Shaping a nanobody against a LytR/AlgR family response regulator

How does a binder grip a surface where exposed backbone and oily side chains lie among charged groups? It must cover the oily parts while leaving polar atoms with partners or access to water. That is the problem posed by this LytR/AlgR family response regulator transcription factor from an unclassified Algoriphagus.

Target sequence, possibly a single domain: MDNKKANTSAIHNNLFIRENGCLIKIKIDEIEFINTEDVNLKIYLKSKQYTLRNPVKDLMRKLPENQFKKVHKFYIVNLKNIETIKRTEIKINRVIIPLSRHYYNEISTSIKKQTISRNQIQ

Starting nanobody: QVQLQESGGGLVQAGGSLRLSCAASGTILGDYAVGWYRQAPGKQREWVAGIFAGGSTHYADFVKGRFTISRDNAKNTVFLQMNSLKPEDTAVYYCNRGAIHTSRTDGPWGKGTQVTVSS

Here is the predicted structure of the unmutated complex.
Amino acid sequence: MDNKKANTSAIHNNLFIRENGCLIKIKIDEIEFINTEDVNLKIYLKSKQYTLRNPVKDLMRKLPENQFKKVHKFYIVNLKNIETIKRTEIKINRVIIPLSRHYYNEISTSIKKQTISRNQIQ
Amino acid sequence: QVQLQESGGGLVQAGGSLRLSCAASGTILGDYAVGWYRQAPGKQREWVAGIFAGGSTHYADFVKGRFTISRDNAKNTVFLQMNSLKPEDTAVYYCNRGAIHTSRTDGPWGKGTQVTVSS
């Protein structure tokens, strides 16, 4: 008989960033992926992007630990928004993101419990 | 510093062919997805084709069958072979590395290479 606080997940689904002197609220579940190549991070949502000057580690501390995974030296994806995973690419919405072999093995492990296997016939 | 340079554009008659090159310095293109994009006068930049590290290729609907994207890792170069060119293919063509954005455009962008198809 576990008690769970439903509002805890909703309260923690928000990220606040500063852009042009304003604090902007971003719903964490709506983040599709993050591009880390430039000194400024780019956070991509379905129809919008934001720029953040903070280090990647500061951003990752504000995000749910098991929801965002690095898939390339310059890309972090929200696992909730992945449409397909192939050996060298991930599709999210209308973007196809490169996937390094090293990270393919890690992301496959991260979603293993949520993966339906063909070799289980009952 | 990463630099991508587009070349191979020019003036060609309808039905003709051109081969565009995207050469890189300061990065190994073989580790990335590379996309070709184009921008015609008065229009938004649009995705044309992409190639991924594993060799998979993707094409916009309007160019599928006429263009072929390829990669030569020894030359650190990505090519776009354009056949059966039409006047509506007239645009500045750009390459970029990283995620392939099929419905929006990210920078940074180089100067590109002009393709002009005369009727």

Nothing here is measured: every structure is a model, and every effect on binding is a computed judgment of the modelled interface. Numbering runs sequentially along each chain, without an antibody scheme. Each candidate carries swaps in the nanobody's binding loops (CDRs) and is compared with the reference, the best design so far.

1. In CDR3, Ala99 packs against target Tyr75 and Ile97 and bonds to Tyr75 through its backbone, while Ile100 pairs backbones with target Ile96. Can serine in place of Ala99, with arginine in place of Ile100, out-bind the reference? Result: No, it is predicted to fall short. No reliable pose emerges. Polar side chains may suit this oily stretch poorly, though neither swap is isolated.

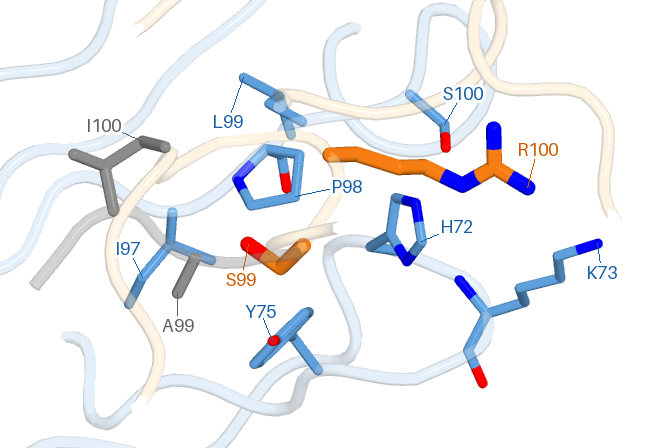
Ser99 and Arg100 overlaid on the reference pose near target Tyr75 and Ile97, with old side chains gray, new ones orange and target residues blue. Throughout, dashed lines are the polar contacts of just the one model drawn; some don't hold up in repeat predictions, and the text doesn't count them.

2. Phe52 in CDR2 rests on target Glu89, Ile96 and Pro98. Does valine in place of Phe52 compromise recognition? Result: No, predicted recognition improves greatly, and this becomes the reference. Val52 keeps only Glu89, but binder Ile100 now packs against Ile96. Binder Arg104 settles against target Ser47, giving up bonds to Glu32 and Leu45. Removing the ring may let CDR3 seat better.

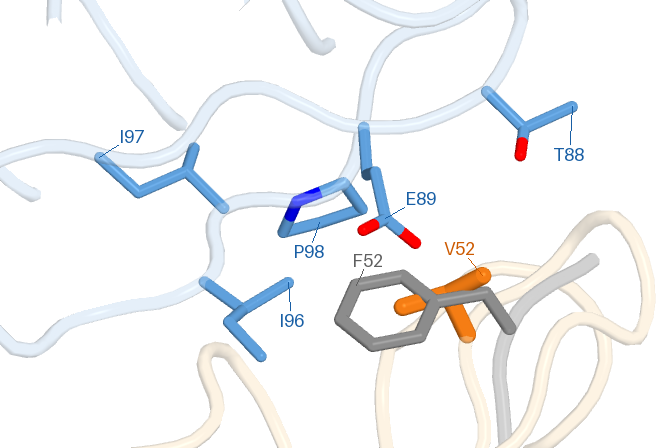
Valine in place of Phe52, with target Glu89, Ile96 and Pro98.

3. Val52 touches target Glu89, and Ala99 sits against target Tyr75 and Ile97. Does a candidate with phenylalanine in place of Val52 and isoleucine in place of Ala99 retain less affinity? Result: Yes, far less is predicted, with no dependable pose. Restoring the ring undoes the previous gain, and isoleucine may also crowd alanine's niche.

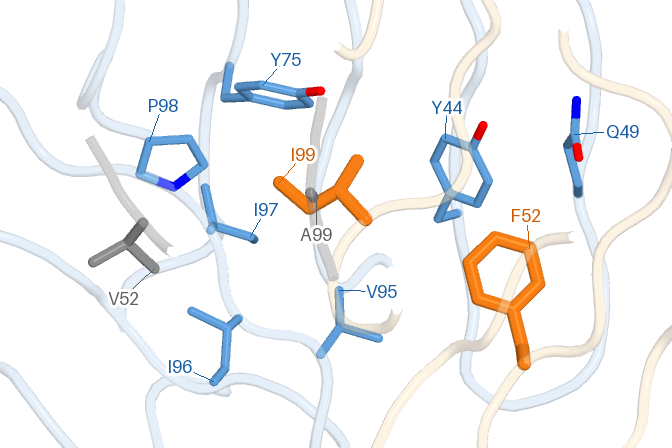
Phe52 and Ile99, with target Tyr75, Ile96, Ile97 and Pro98.

4. Gly98 in CDR3 grazes target Tyr75 and Pro98. Can leucine in place of Gly98 out-bind the reference? Result: No, it falls far short in the prediction. The complex cannot be placed with confidence. There may be no room for a large side chain, or the loop may need glycine's backbone freedom.

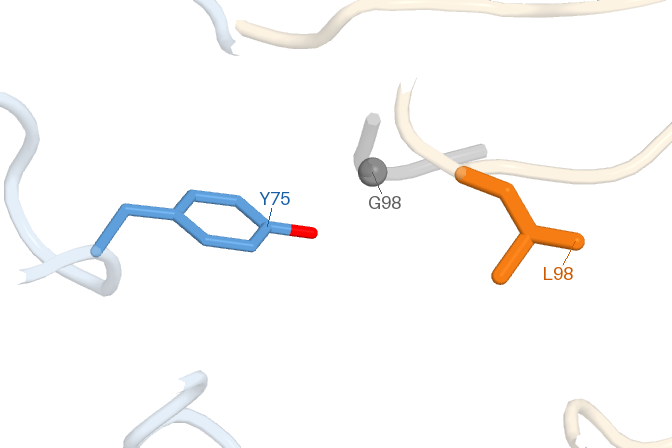
Leu98 overlaid on the reference pose beside target Tyr75.

5. Ala53 in CDR2 has no lasting target contact. Does glycine in place of Ala53 compromise recognition? Result: No, predicted recognition is essentially unaffected, and the reference stays. Gly53 also stays clear, although binder Ala33 now packs against target Pro98. The methyl group seems dispensable.

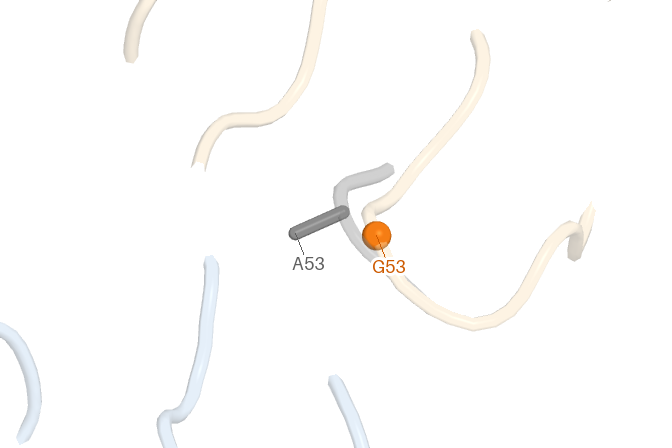
Glycine in place of Ala53, with no target residue near enough to draw.

6. Asp31 in CDR1 forms a salt bridge with target Lys73 and a backbone hydrogen bond to His72. Does serine in place of Asp31 leave less affinity? Result: Yes, the candidate is predicted to retain less. Ser31 only brushes His72, and both bonds disappear. A negative charge probably suits the neighboring lysine.

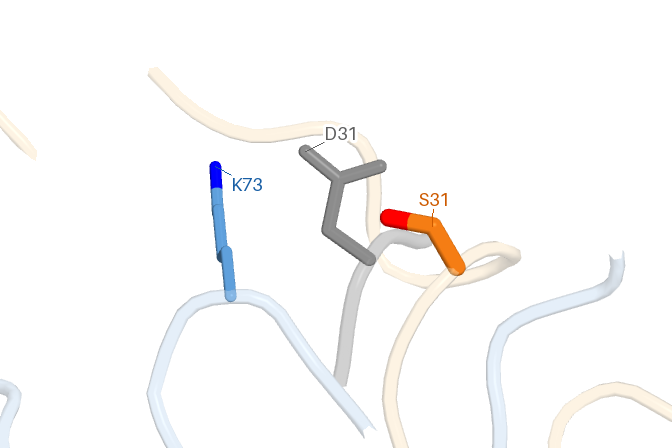
Serine in place of Asp31, with target Lys73.

7. Tyr32 in CDR1 lies against target His72 and Phe74 and hydrogen-bonds to Glu37, while Val52 touches target Glu89. Can histidine in place of Tyr32, with glutamate in place of Val52, out-bind the reference? Result: No, predicted binding is far weaker, and the pose is uncertain. Glu52 could repel Glu89, and histidine offers a smaller, more polar ring; either may be responsible.

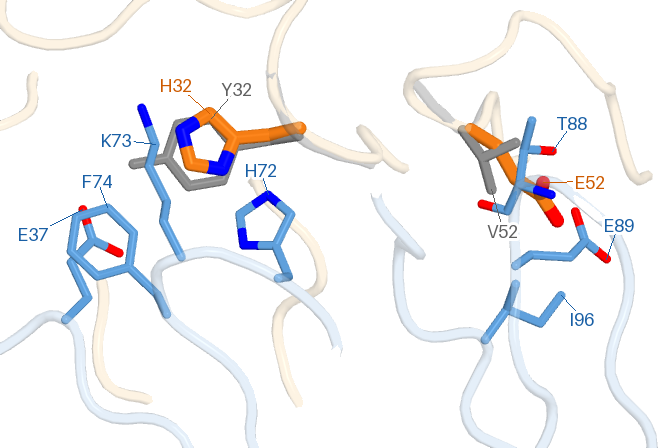
His32 and Glu52 overlaid on the reference pose near target His72, Phe74 and Glu89.

8. Ser56 in CDR2 skims target Thr88 and Glu89. Does threonine in place of Ser56 compromise recognition? Result: No, modelled recognition is about the same, so the reference stands. Thr56 makes the same faint contacts, suggesting that its extra methyl finds little to cover.

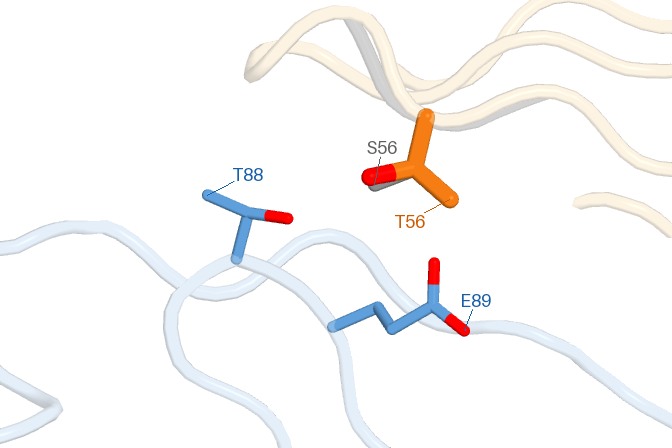
Threonine in place of Ser56, with target Thr88 and Glu89.

9. Asp106 in CDR3 hydrogen-bonds to target Tyr44. Does glutamine in place of Asp106 leave less affinity? Result: No, the candidate is predicted to hold more and becomes the reference. Gln106 only lightly touches Tyr44 and Gln49, so contacts do not explain the gain. A neutral amide may be easier than a charge to shield partly from water.

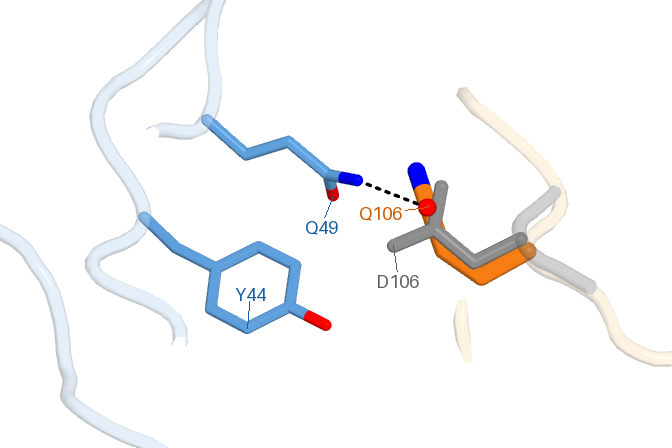
Glutamine in place of Asp106, with target Tyr44 and Gln49.

10. Val52 meets target Glu89, and His101 in CDR3 packs against target Tyr44 and Val95. Can histidine in place of Val52, with valine in place of His101, out-bind the reference? Result: No, it is predicted to fall far short, without a trustworthy pose. A ring at 52 may crowd the interface again, or valine may lack the reach of His101.

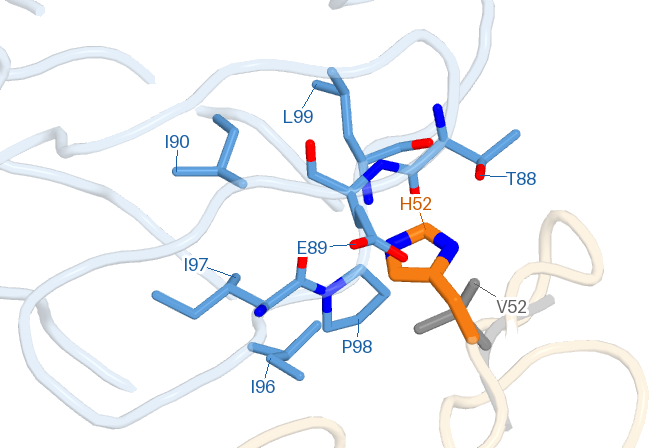
His52 overlaid on the reference pose near target Glu89, Ile96 and Pro98.

11. Ala33 in CDR1 is just within reach of target Ile96 and Pro98. Does leucine in place of Ala33 compromise recognition? Result: Yes, predicted recognition suffers badly. No convincing pose remains. Leucine matches these oily neighbors chemically, so its size is the likelier problem.

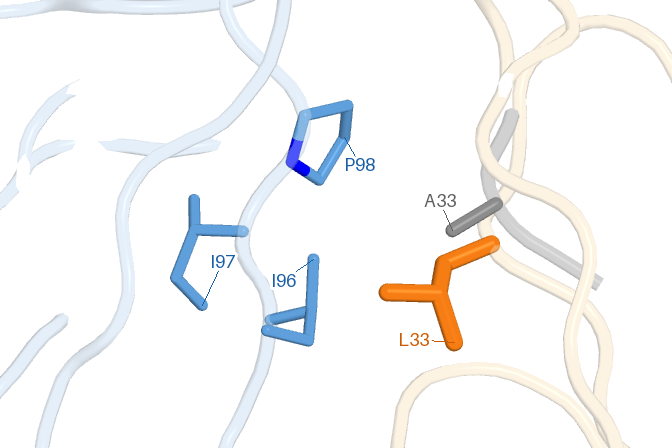
Leucine in place of Ala33, with target Ile96, Ile97 and Pro98.

12. Ala53 stays clear of the target, while Ser103 in CDR3 leans on target Arg94. Does glycine in place of both Ala53 and Ser103 leave less affinity? Result: No, more is predicted, and both swaps enter the reference. Gly103 scarcely meets Arg94, but binder Thr102 gains a backbone hydrogen bond to it. Gly53 alone made no clear difference earlier, which points tentatively to position 103.

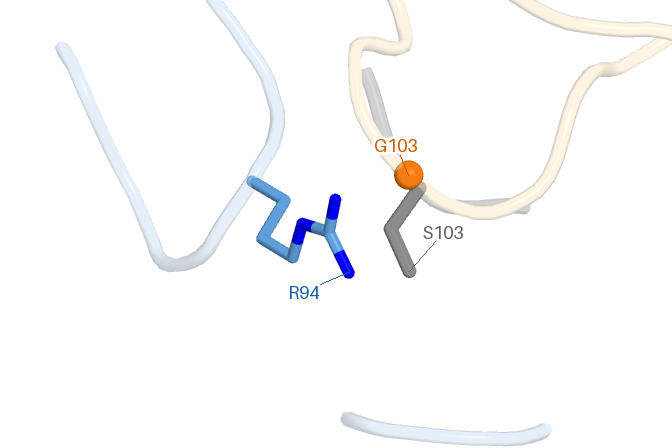
Glycine in place of Ser103, with target Arg94.

13. Gly103 makes only glancing contact with target Arg94. Can glutamine in place of Gly103 out-bind the reference? Result: No, the prediction is a tie, and glycine stays. Gln103 packs against Arg94, while Thr102 loses its added bond. These effects may cancel, and neither that bond nor glycine's flexibility appears essential.

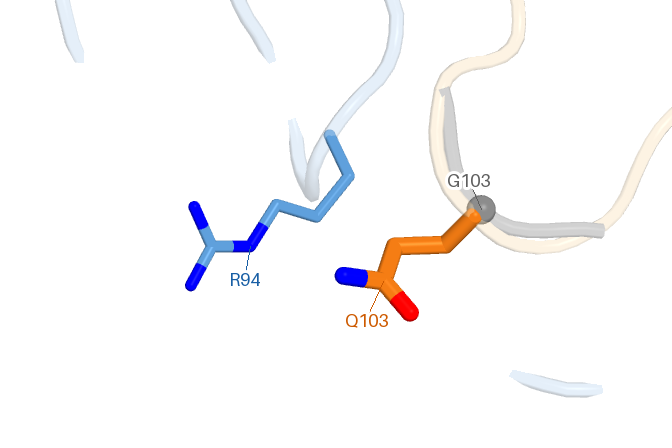
Glutamine in place of Gly103, with target Arg94.

14. Tyr32 packs against target His72 and Phe74, with no steady bond to Glu37 in this reference. Does phenylalanine in place of Tyr32 compromise recognition? Result: No, predicted recognition improves, making this the reference. Phe32 keeps both partners, so the contacts leave the gain unexplained. Perhaps the ring does the work, and a poorly paired hydroxyl is costly to bury.

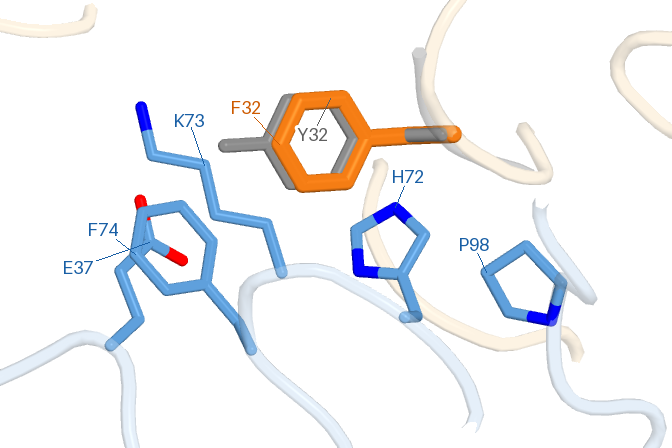
Phenylalanine in place of Tyr32, with target Glu37, His72 and Phe74.

15. Asp31 bonds through its backbone to target His72, and Ser56 grazes target Glu89. Does proline in place of Asp31, with tyrosine in place of Ser56, leave less affinity? Result: Yes, far less is expected, and the pose is unresolved. Proline could distort CDR1, or tyrosine could crowd the interface edge; the two cannot be separated.

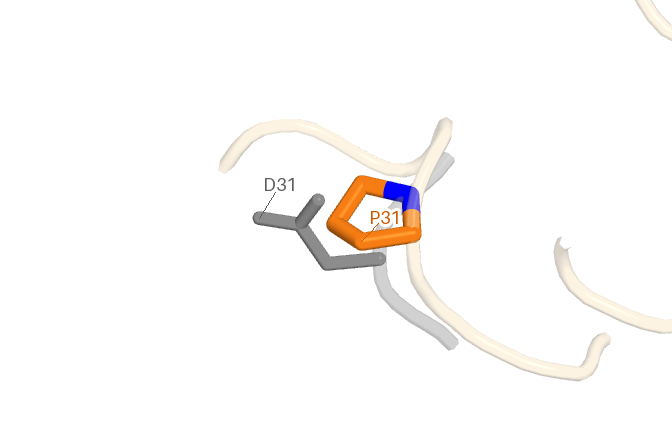
Pro31 overlaid on the reference pose, with no target residue near enough to draw.

16. Ile100 packs on target Ile96 and pairs with its backbone, while Arg104 lies against target Ser47 and bonds to its backbone. Can asparagine in place of Ile100, with leucine in place of Arg104, out-bind the reference? Result: No, modelled binding is much poorer, with no secure pose. Asparagine is less oily and leucine's side chain cannot hydrogen-bond, so either could be at fault.

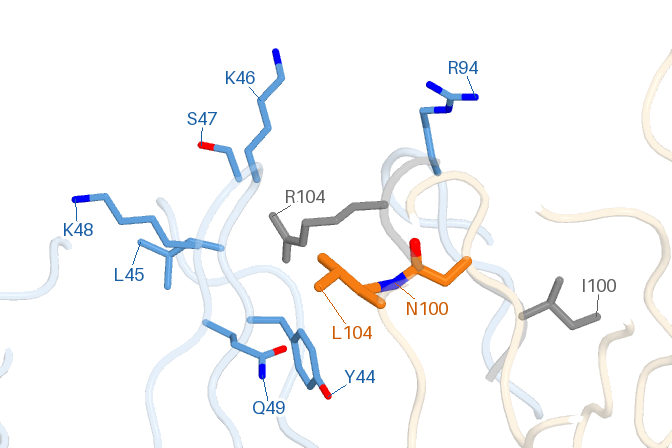
Asn100 and Leu104 overlaid on the reference pose, with target Leu45, Ser47 and Arg94.

17. Gly98 still lightly touches target Tyr75 and Pro98. Does tryptophan in place of Gly98 compromise recognition? Result: Yes, severely, according to the prediction. As with leucine, no credible pose forms, again suggesting a tight space or a backbone shape that needs glycine.

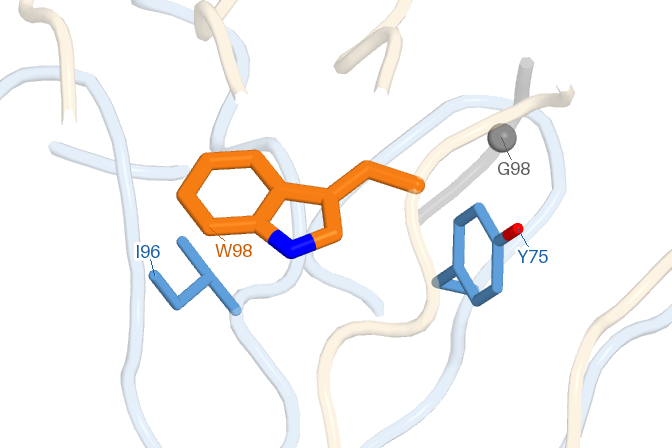
Trp98 overlaid on the reference pose near target Tyr75 and Ile96.

18. Ile100 holds target Ile96 through both backbone and side chain. Does threonine in place of Ile100 leave less affinity? Result: Yes, far less is predicted, and the pose becomes unreliable. Threonine keeps isoleucine's branching but is smaller and polar, so hydrophobic packing probably supports the backbone pairing.

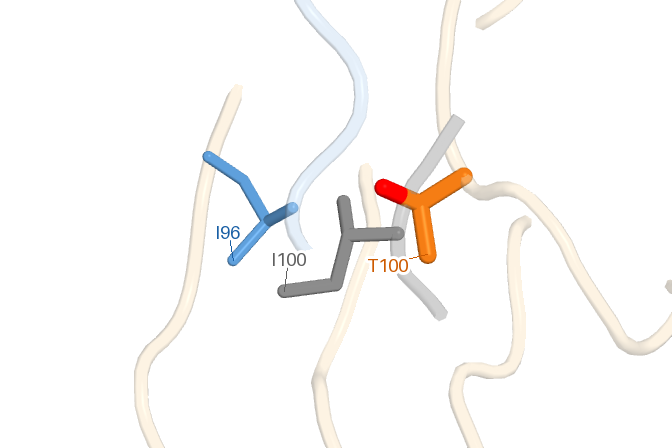
Threonine in place of Ile100, with target Ile96.

The best design is candidate 14, carrying Phe32, Val52, Gly53, Gly103 and Gln106. Its interface is modelled with confidence, and it is predicted to bind far better than the start.

Final nanobody: QVQLQESGGGLVQAGGSLRLSCAASGTILGDFAVGWYRQAPGKQREWVAGIVGGGSTHYADFVKGRFTISRDNAKNTVFLQMNSLKPEDTAVYYCNRGAIHTGRTQGPWGKGTQVTVSS

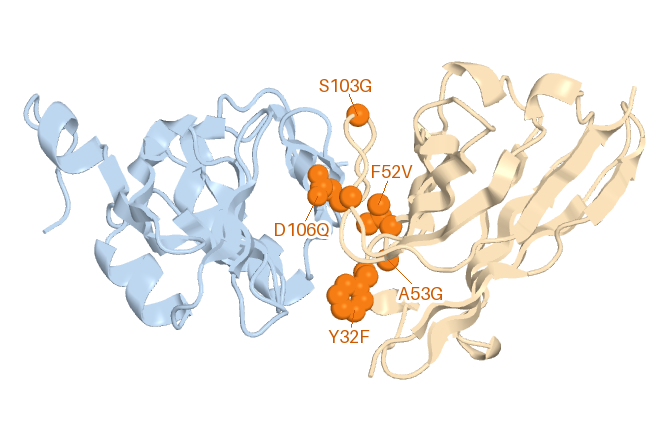
The final complex, with the target pale blue, the nanobody pale orange and changed side chains as orange spheres.

What does this target want? The predictions favor a CDR3 running along target Arg94 to Ile97, with binder Ile100 and Thr102 pairing backbones with Ile96 and Arg94. Position 100 appears to need a substantial hydrophobic side chain. Nearby, binder Ala99 fits against Tyr75 and Ile97, and His101 covers Val95, although swaps at both are tested only in pairs.

Around this core, the models favor binder Phe32 against target His72 and Phe74, aspartate over serine at 31, and compact valine at 52. Neutral Gln106 is preferred to aspartate, and in the final model it packs on target Tyr44 and bonds to Gln49. Binder Arg97, His58 and Arg104 supply polar links to target Glu37, Glu89 and Ser47, respectively, though none is tested alone. Positions 53, 56 and 103 tolerate some variation.

The predictions argue against bulk at binder positions 33 and 98, phenylalanine at 52 and polar side chains at 100. At this site, a faint contact does not necessarily mean there is space to fill.